User: A tryptophan sits in a loop at this site on the target, a phage protein from Chlamydiia. What does the starting nanobody touch?

Target: MENKFTWGDPVVIAKNAPLNFHPGEFASVCGFYKISSEEGAKEFQCKLGDWVYTVEFSDRSDIQIAELYLEKYDAK

Starting nanobody: QVQLQESGGGLEQAGDSLRLSCAASGLIPNVLANGWFRQAPGKEREFVAYIKTSDGNTYYTNSVKGRFTISRDNAKNTVYLQMNSLKPEDTAVYYCARLAKIPGSPVGRGKFYWGQGTQVTVSS

Structure prediction before any mutation:
Amino acid sequence: MENKFTWGDPVVIAKNAPLNFHPGEFASVCGFYKISSEEGAKEFQCKLGDWVYTVEFSDRSDIQIAELYLEKYDAK
Amino acid sequence: QVQLQESGGGLEQAGDSLRLSCAASGLIPNVLANGWFRQAPGKEREFVAYIKTSDGNTYYTNSVKGRFTISRDNAKNTVYLQMNSLKPEDTAVYYCARLAKIPGSPVGRGKFYWGQGTQVTVSS
Repeated sequence: MENKFTWGDPVVIAKNAPLNFHPGEFASVCGFYKISSEEGAKEFQCKLGDWVYTVEFSDRSDIQIAELYLEKYDAK
Repeated sequence: QVQLQESGGGLEQAGDSLRLSCAASGLIPNVLANGWFRQAPGKEREFVAYIKTSDGNTYYTNSVKGRFTISRDNAKNTVYLQMNSLKPEDTAVYYCARLAKIPGSPVGRGKFYWGQGTQVTVSS
């Protein structure tokens, strides 16, 4: 499956994401990898071949989060 | 260590314009994006403006759309924030940030470089 986002993409955390993922906040994609192990798939509640992203927030914190919780930032 | 330095902050009156600059102290290879963030007293740092290197697309928080413009000058390795129609609620310390890909990272990681901040104060 192709990744929806790449390095430098601006994203917003989906409103339905858990609170510890900063729902509604702006973040920048600063890394991503394809799940290649069963342990990784289980950890992120996804499938082999799915994408997980490292995103950084304005407070310099970062998290790893599955693609399903990321939305494209609307450029307007 | 490469550091970013903001300049151009100051005291302005509502309705005035101000241009912030962000320069790097050395070469940062593989720059992916540049951004401006701000922090008002007692508040968390918030996103203001962002520009992607790959396509030049710009992004703004709603409260500054139509008033602020992010741009870059590759020849000077400098990123700007043009702030027009300033309001008292724009009062904050403004930080620039630059996202770059870390060479040789096993997982292709990016790293944000952050400036130390410049104060912008807007009086009514």

Model: Structures and binding effects here are all inferred by computation, not observed. Numbering runs sequentially along each chain, without an antibody scheme. The nanobody's CDR1 meets that tryptophan, the target's Trp7. CDR2 covers the target's Gly8 to Pro10, CDR3 lies against its Ser28, Cys30 and Glu56, and the framework reaches its Phe26, Ser58 and Tyr73. Each step substitutes nanobody residues in the incumbent, the best design so far.

User: The first step puts methionine in place of Tyr59 and valine in place of Phe112. In CDR2, Tyr59 rests on the target's Pro10, Tyr73 and Ala75, while Phe112 in CDR3 covers its Ser28 and Glu56. What happens?

Model: The variant is predicted to bind more weakly, and it has no reliable pose. Both substitutions remove an aromatic ring, so either could be responsible.

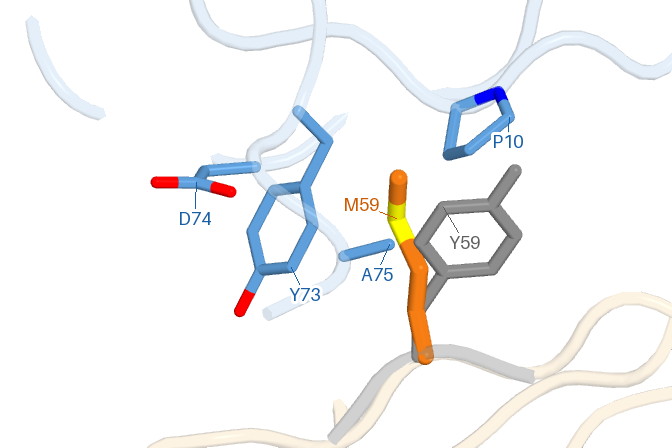
Methionine in place of Tyr59, overlaid on the earlier pose near the target's Pro10, Tyr73 and Ala75, with the old side chain gray, the new one orange and target residues blue. These views use one predicted model apiece and draw its polar contacts as dashes; the discussion ignores those that don't recur across predictions.

User: What about phenylalanine in place of Tyr50, with isoleucine in place of Phe112? Tyr50, in CDR2, packs on the target's Gly8, Pro10, Phe26 and Ser28, and hydrogen-bonds to Ser28 and the Gly8 backbone.

Model: This pair is predicted to bind more weakly, with an uncertain placement. Phenylalanine lacks the hydroxyl for those hydrogen bonds, but its effect cannot be separated from the isoleucine's.

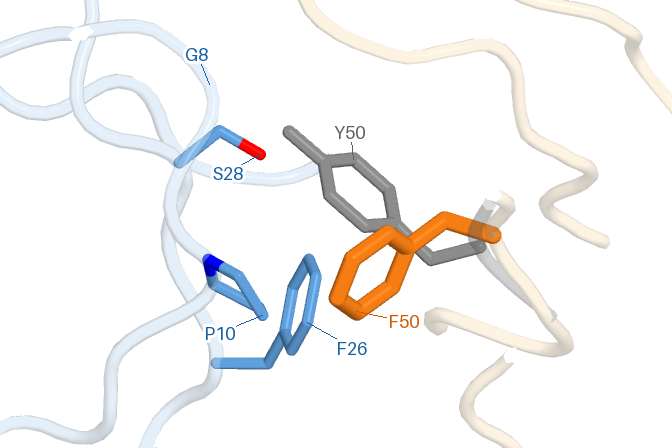
Phenylalanine in place of Tyr50, overlaid on the earlier pose near the target's Gly8, Pro10, Phe26 and Ser28.

User: And threonine in place of Tyr59, on its own?

Model: Weaker binding is predicted, without a dependable pose. Threonine is probably too short to span the target's Pro10, Tyr73 and Ala75.

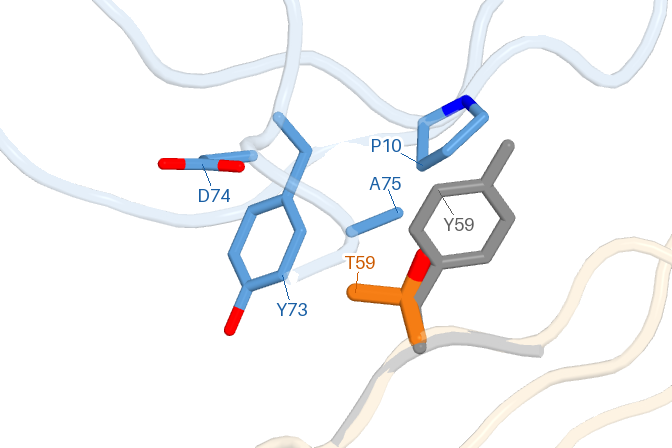
Threonine in place of Tyr59, overlaid on the earlier pose near the target's Pro10, Tyr73 and Ala75.

User: How does glycine in place of Phe112 fare?

Model: It is predicted to bind more weakly, and the complex is poorly defined. Glycine leaves no side chain to cover the target's Ser28 and Glu56, and may also loosen CDR3.

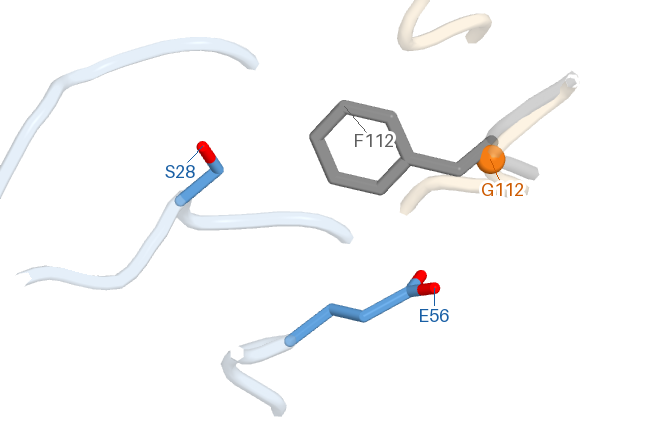
Glycine in place of Phe112, overlaid on the earlier pose near the target's Ser28 and Glu56.

User: Leu99 in CDR3 touches the target's Cys30. What does tyrosine in place of Leu99 do?

Model: The nanobody is predicted to bind more weakly. No trustworthy pose emerges, so crowding by the larger, stiffer side chain is only a guess.

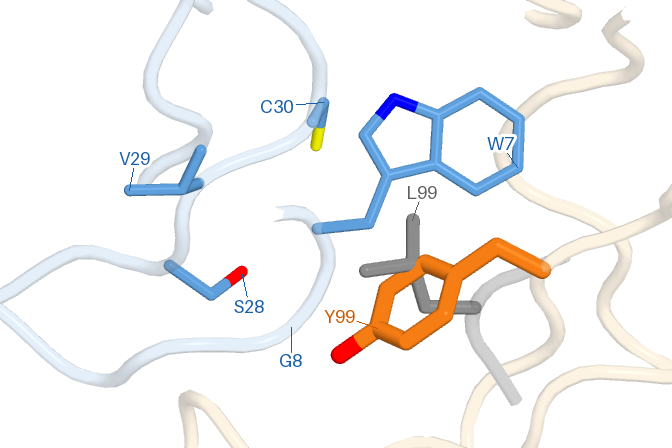
Tyrosine in place of Leu99, with the target's Trp7, Gly8, Ser28 and Cys30.

User: Gly110 in CDR3 makes a backbone-to-backbone hydrogen bond with the target's Cys30. What about leucine in place of Gly110?

Model: The prediction is weaker binding, with no settled pose. Where two backbones approach this closely, there may be no room for a bulky branched side chain.

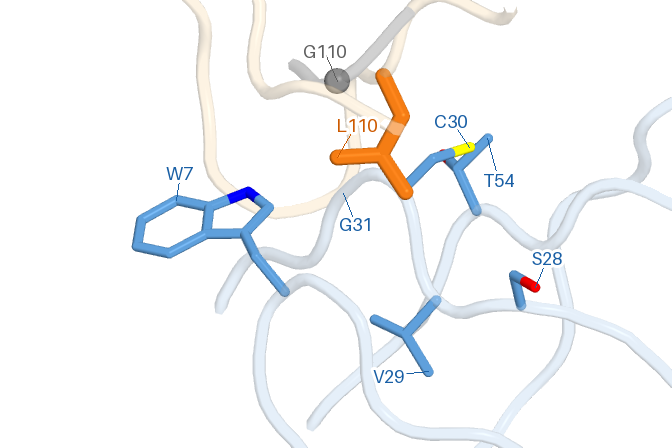
Leucine in place of Gly110, overlaid on the earlier pose near the target's Trp7, Cys30 and Gly31.

User: And alanine in place of Gly110?

Model: This design is predicted to bind much more tightly and becomes the incumbent. Ala110 keeps the backbone bond and packs on the target's Trp7 and Cys30. Elsewhere, the nanobody's Leu99 reaches the target's Gly8, and its Lys65 packs on the target's Lys76 and bonds to that residue's backbone. A methyl group plausibly fills a small gap while steadying the loop.

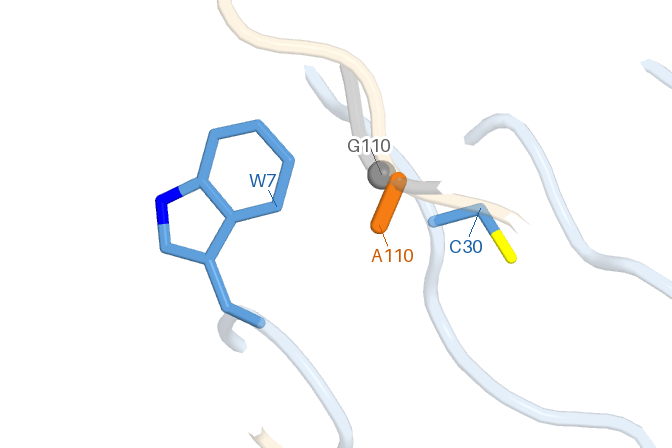
Alanine in place of Gly110, with the target's Trp7 and Cys30.

User: Thr58 in CDR2 only grazes the target's Ala75. What comes of serine in place of Thr58?

Model: Predicted binding is essentially unchanged, so the threonine stays. Serine is just as peripheral, which suggests the missing methyl contributes little.

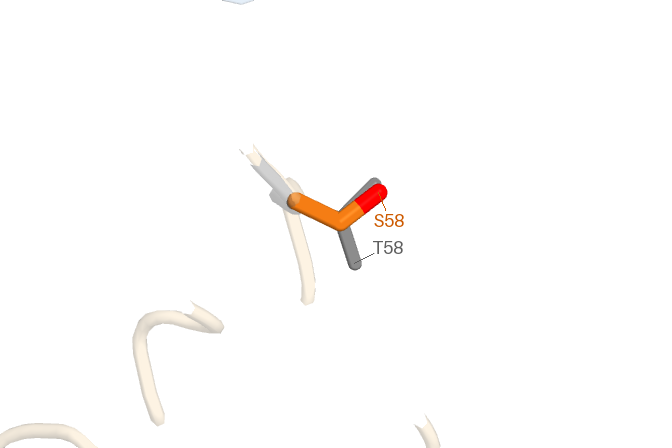
Serine in place of Thr58, with no target residue close enough to be drawn.

User: Next come glycine in place of Leu32 and tyrosine in place of Phe112. Leu32, in CDR1, leans on the target's Trp7, and Phe112 now adds a backbone hydrogen bond with the target's Glu56 to its packing.

Model: Together they are predicted to bind much more weakly. Tyr112 retains those contacts and gains a hydrogen bond to the target's Ser28, but Gly32 hardly reaches Trp7. The nanobody's Lys65 also loses the target's Lys76, and its Arg109 loses a salt bridge to the target's Asp62. Uncovering Trp7 is a plausible cause, though neither substitution is tested alone.

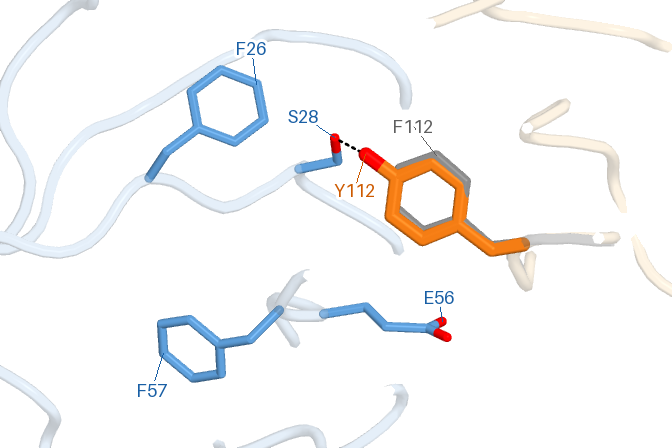
Tyrosine in place of Phe112, with the target's Phe26, Ser28 and Glu56.

User: What about arginine in place of Tyr59, with tyrosine in place of Arg109? Besides that salt bridge, Arg109 in CDR3 packs on the target's Thr54.

Model: Much weaker binding is predicted, and the pose is unreliable. One substitution brings charge to a largely nonpolar patch and the other removes an ion pair, so the cause is ambiguous.

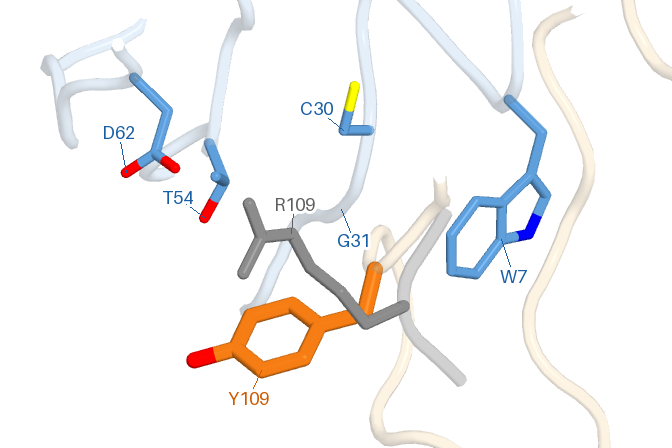
Tyrosine in place of Arg109, overlaid on the earlier pose near the target's Cys30, Thr54 and Asp62.

User: Ala110 touches the target's Trp7 and Cys30 and bonds to the Cys30 backbone. How does proline in place of Ala110 compare?

Model: It is predicted to bind about as tightly, and alanine is retained. Proline keeps the packing but, having no amide hydrogen, loses the backbone bond. The nanobody's Arg109 gains a salt bridge to the target's Glu56, while its Leu99 and Lys101 leave the target's Gly8 and Trp7. These shifts may offset one another, and compactness may matter more here than the bond.

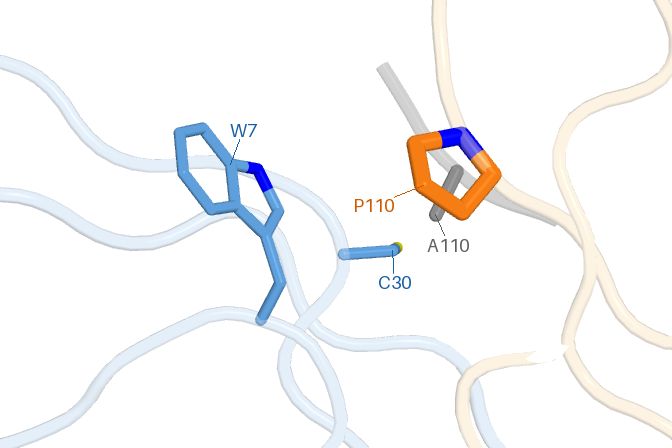
Proline in place of Ala110, with the target's Trp7 and Cys30.

User: What does isoleucine in place of Phe112 do alone, over the target's Ser28 and Glu56?

Model: That variant is predicted to bind much more weakly and lacks a credible pose. Hydrophobicity alone seems insufficient, as a branched side chain probably cannot lie across the strands like a flat ring.

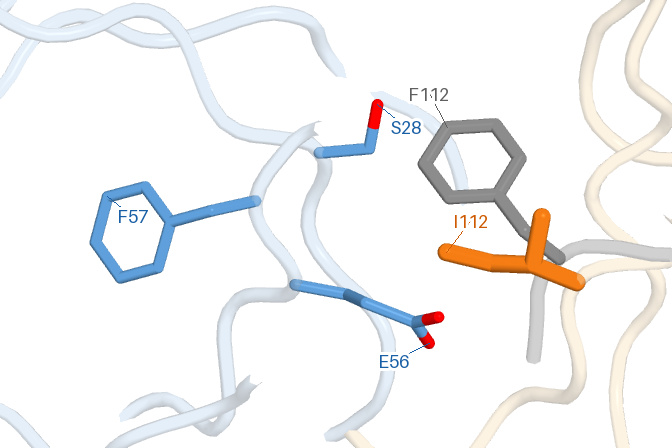
Isoleucine in place of Phe112, overlaid on the earlier pose near the target's Ser28, Glu56 and Phe57.

User: Lys101 in CDR3 lies against the target's Trp7. What about phenylalanine in place of Lys101?

Model: The result is predicted to bind more tightly, making it the new incumbent. Phe101 touches the same Trp7, so the contacts alone do not explain the gain. A rigid aromatic ring may suit the indole better than a flexible, charged chain.

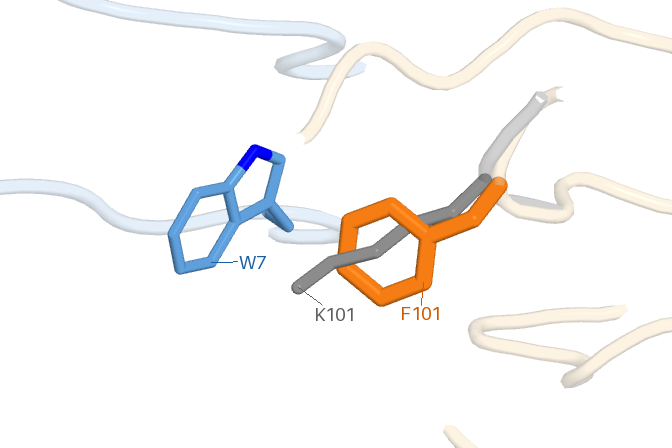
Phenylalanine in place of Lys101, with the target's Trp7.

User: Arg109 now packs on the target's Cys30 and Thr54 and pairs with its Asp62. What follows from methionine in place of Arg109?

Model: Predicted binding barely moves, and the incumbent stands. Methionine gives up the salt bridge but packs on the target's Cys30, Gly31 and Thr54. The added packing may compensate, or the ion pair may be worth little.

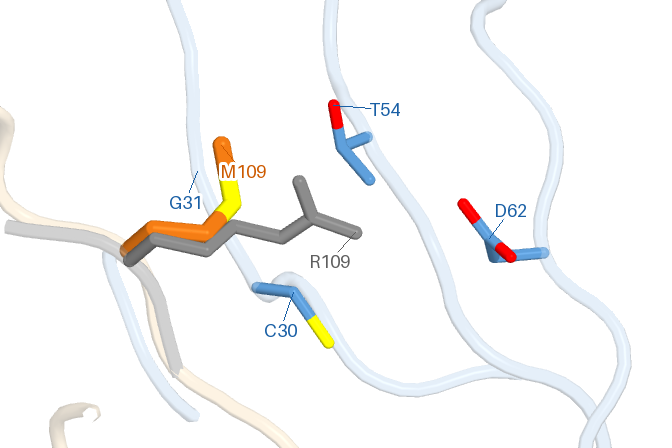
Methionine in place of Arg109, with the target's Cys30, Gly31, Thr54 and Asp62.

User: Consider arginine in place of Tyr50, with phenylalanine in place of Ala110. Tyr50 still bonds to the target's Gly8 and Ser28, and Ala110 sits against its Cys30.

Model: The combination is predicted to bind much more weakly, with no convincing pose. Arginine could disrupt the tyrosine's packing and hydrogen bonds, and phenylalanine could crowd the space as leucine may have. Neither can be singled out.

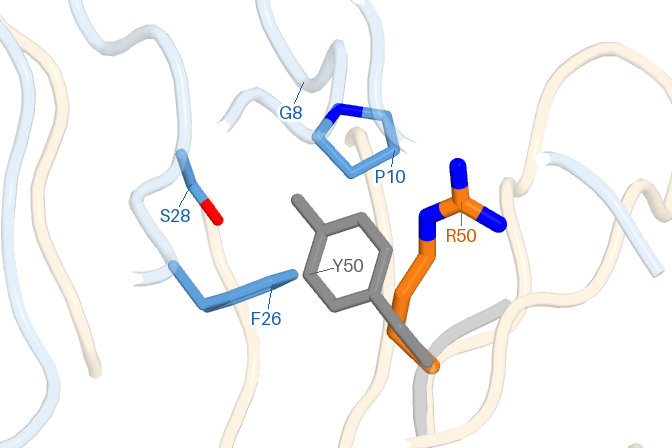
Arginine in place of Tyr50, overlaid on the earlier pose near the target's Gly8, Pro10, Phe26 and Ser28.

User: What about arginine in place of Gly108, together with methionine in place of Arg109? Gly108, in CDR3, has a backbone hydrogen bond with the target's Trp7.

Model: This design is predicted to bind more tightly, and both substitutions carry forward. Arg108 keeps that bond and adds packing on Trp7, while Met109 again covers the target's Cys30, Gly31 and Thr54. The nanobody's Arg45 loses contact with the target's Ser58. Since methionine alone is about neutral, the gain probably comes from Arg108, perhaps through a cation–π interaction, although it may depend on its new neighbour.

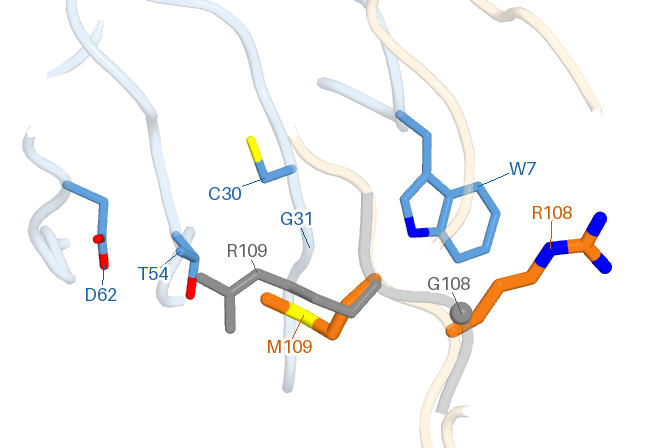
Arginine in place of Gly108 and methionine in place of Arg109, with the target's Trp7, Cys30, Gly31 and Thr54.

User: Tyr59 still rests on the target's Pro10, Tyr73 and Ala75. How does histidine in place of Tyr59 fare?

Model: Binding is predicted to be much weaker, and the placement is doubtful. A smaller, more polar ring apparently cannot stand in for tyrosine on this patch.

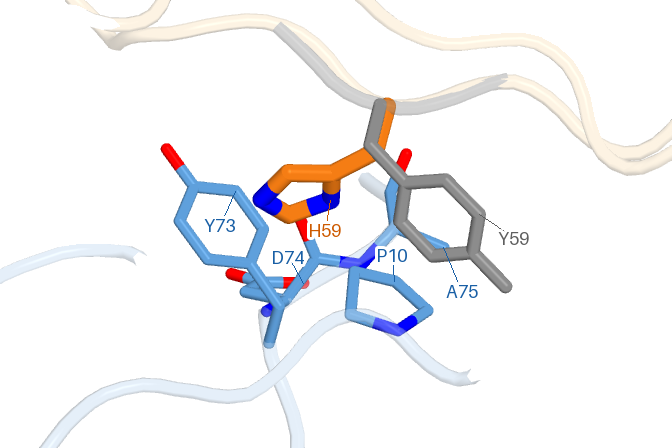
Histidine in place of Tyr59, overlaid on the earlier pose near the target's Pro10, Tyr73 and Ala75.

User: And phenylalanine in place of Tyr59, with tyrosine in place of Lys111, a CDR3 residue that just brushes the target's Cys30 and Glu56?

Model: The pair is predicted to bind much more weakly, with no secure pose. The lost hydroxyl might matter, or the new tyrosine might disturb CDR3, and this step cannot distinguish them.

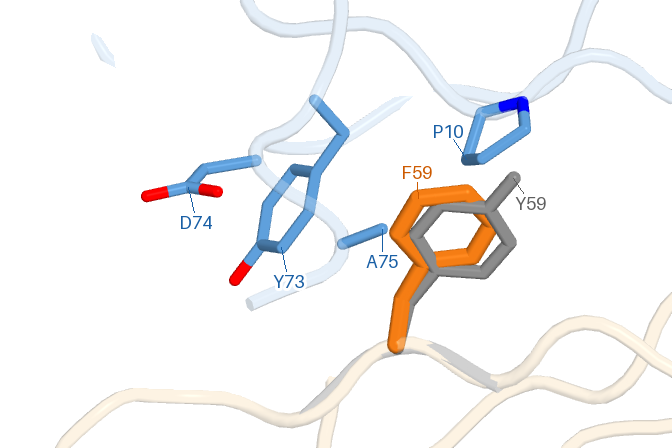
Phenylalanine in place of Tyr59, overlaid on the earlier pose near the target's Pro10, Tyr73 and Ala75.

User: What does isoleucine in place of Phe112 do in this incumbent, where the ring still covers the target's Ser28 and Glu56?

Model: Once again the variant is predicted to bind much more weakly, without a well-defined pose. The additions around the target's Trp7 do not appear to make up for losing this ring.

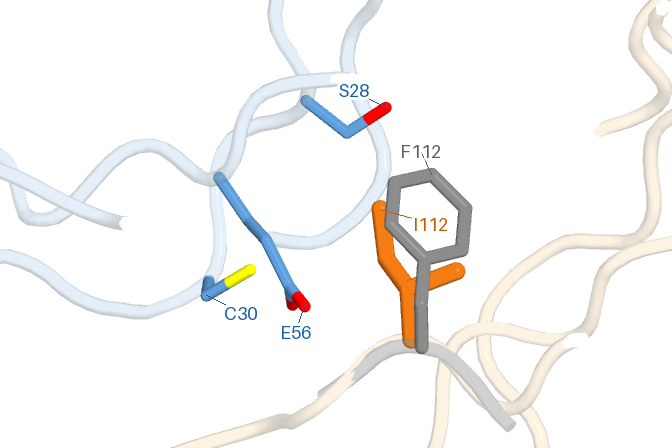
Isoleucine in place of Phe112, with the target's Ser28, Cys30 and Glu56.

User: Which design is best overall?

Model: It is the one carrying Phe101, Arg108, Met109 and Ala110, all in CDR3. It is predicted to bind much more tightly than the start, with a confidently modelled interface.

Final nanobody: QVQLQESGGGLEQAGDSLRLSCAASGLIPNVLANGWFRQAPGKEREFVAYIKTSDGNTYYTNSVKGRFTISRDNAKNTVYLQMNSLKPEDTAVYYCARLAFIPGSPVRMAKFYWGQGTQVTVSS

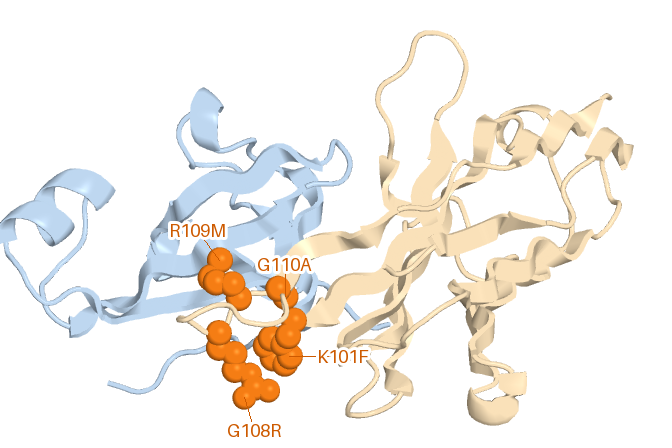
The whole final complex, with the target pale blue, the nanobody pale orange and the side chains that differ from the start as orange spheres.

User: What does this target want from a binder?

Model: The predictions favor surrounding the target's Trp7, here with the nanobody's Leu32, Phe101 and Arg108. Beside the target's Cys30, they favor a compact residue at nanobody position 110, alanine or proline, over glycine or leucine. Position 109 accepts arginine or methionine, and position 58 threonine or serine.

The nanobody's Tyr59 is favored over the target's Pro10, Tyr73 and Ala75, and its Phe112 over the target's Ser28 and Glu56. Its Tyr50, bonded to the target's Gly8 and Ser28, also looks worth keeping, though it is never substituted alone. Framework residues Phe37, Phe47 and Trp114 add packing but are untested. The predictions argue against tyrosine at position 99, bulk at 110, and smaller or non-aromatic side chains at 59 and 112.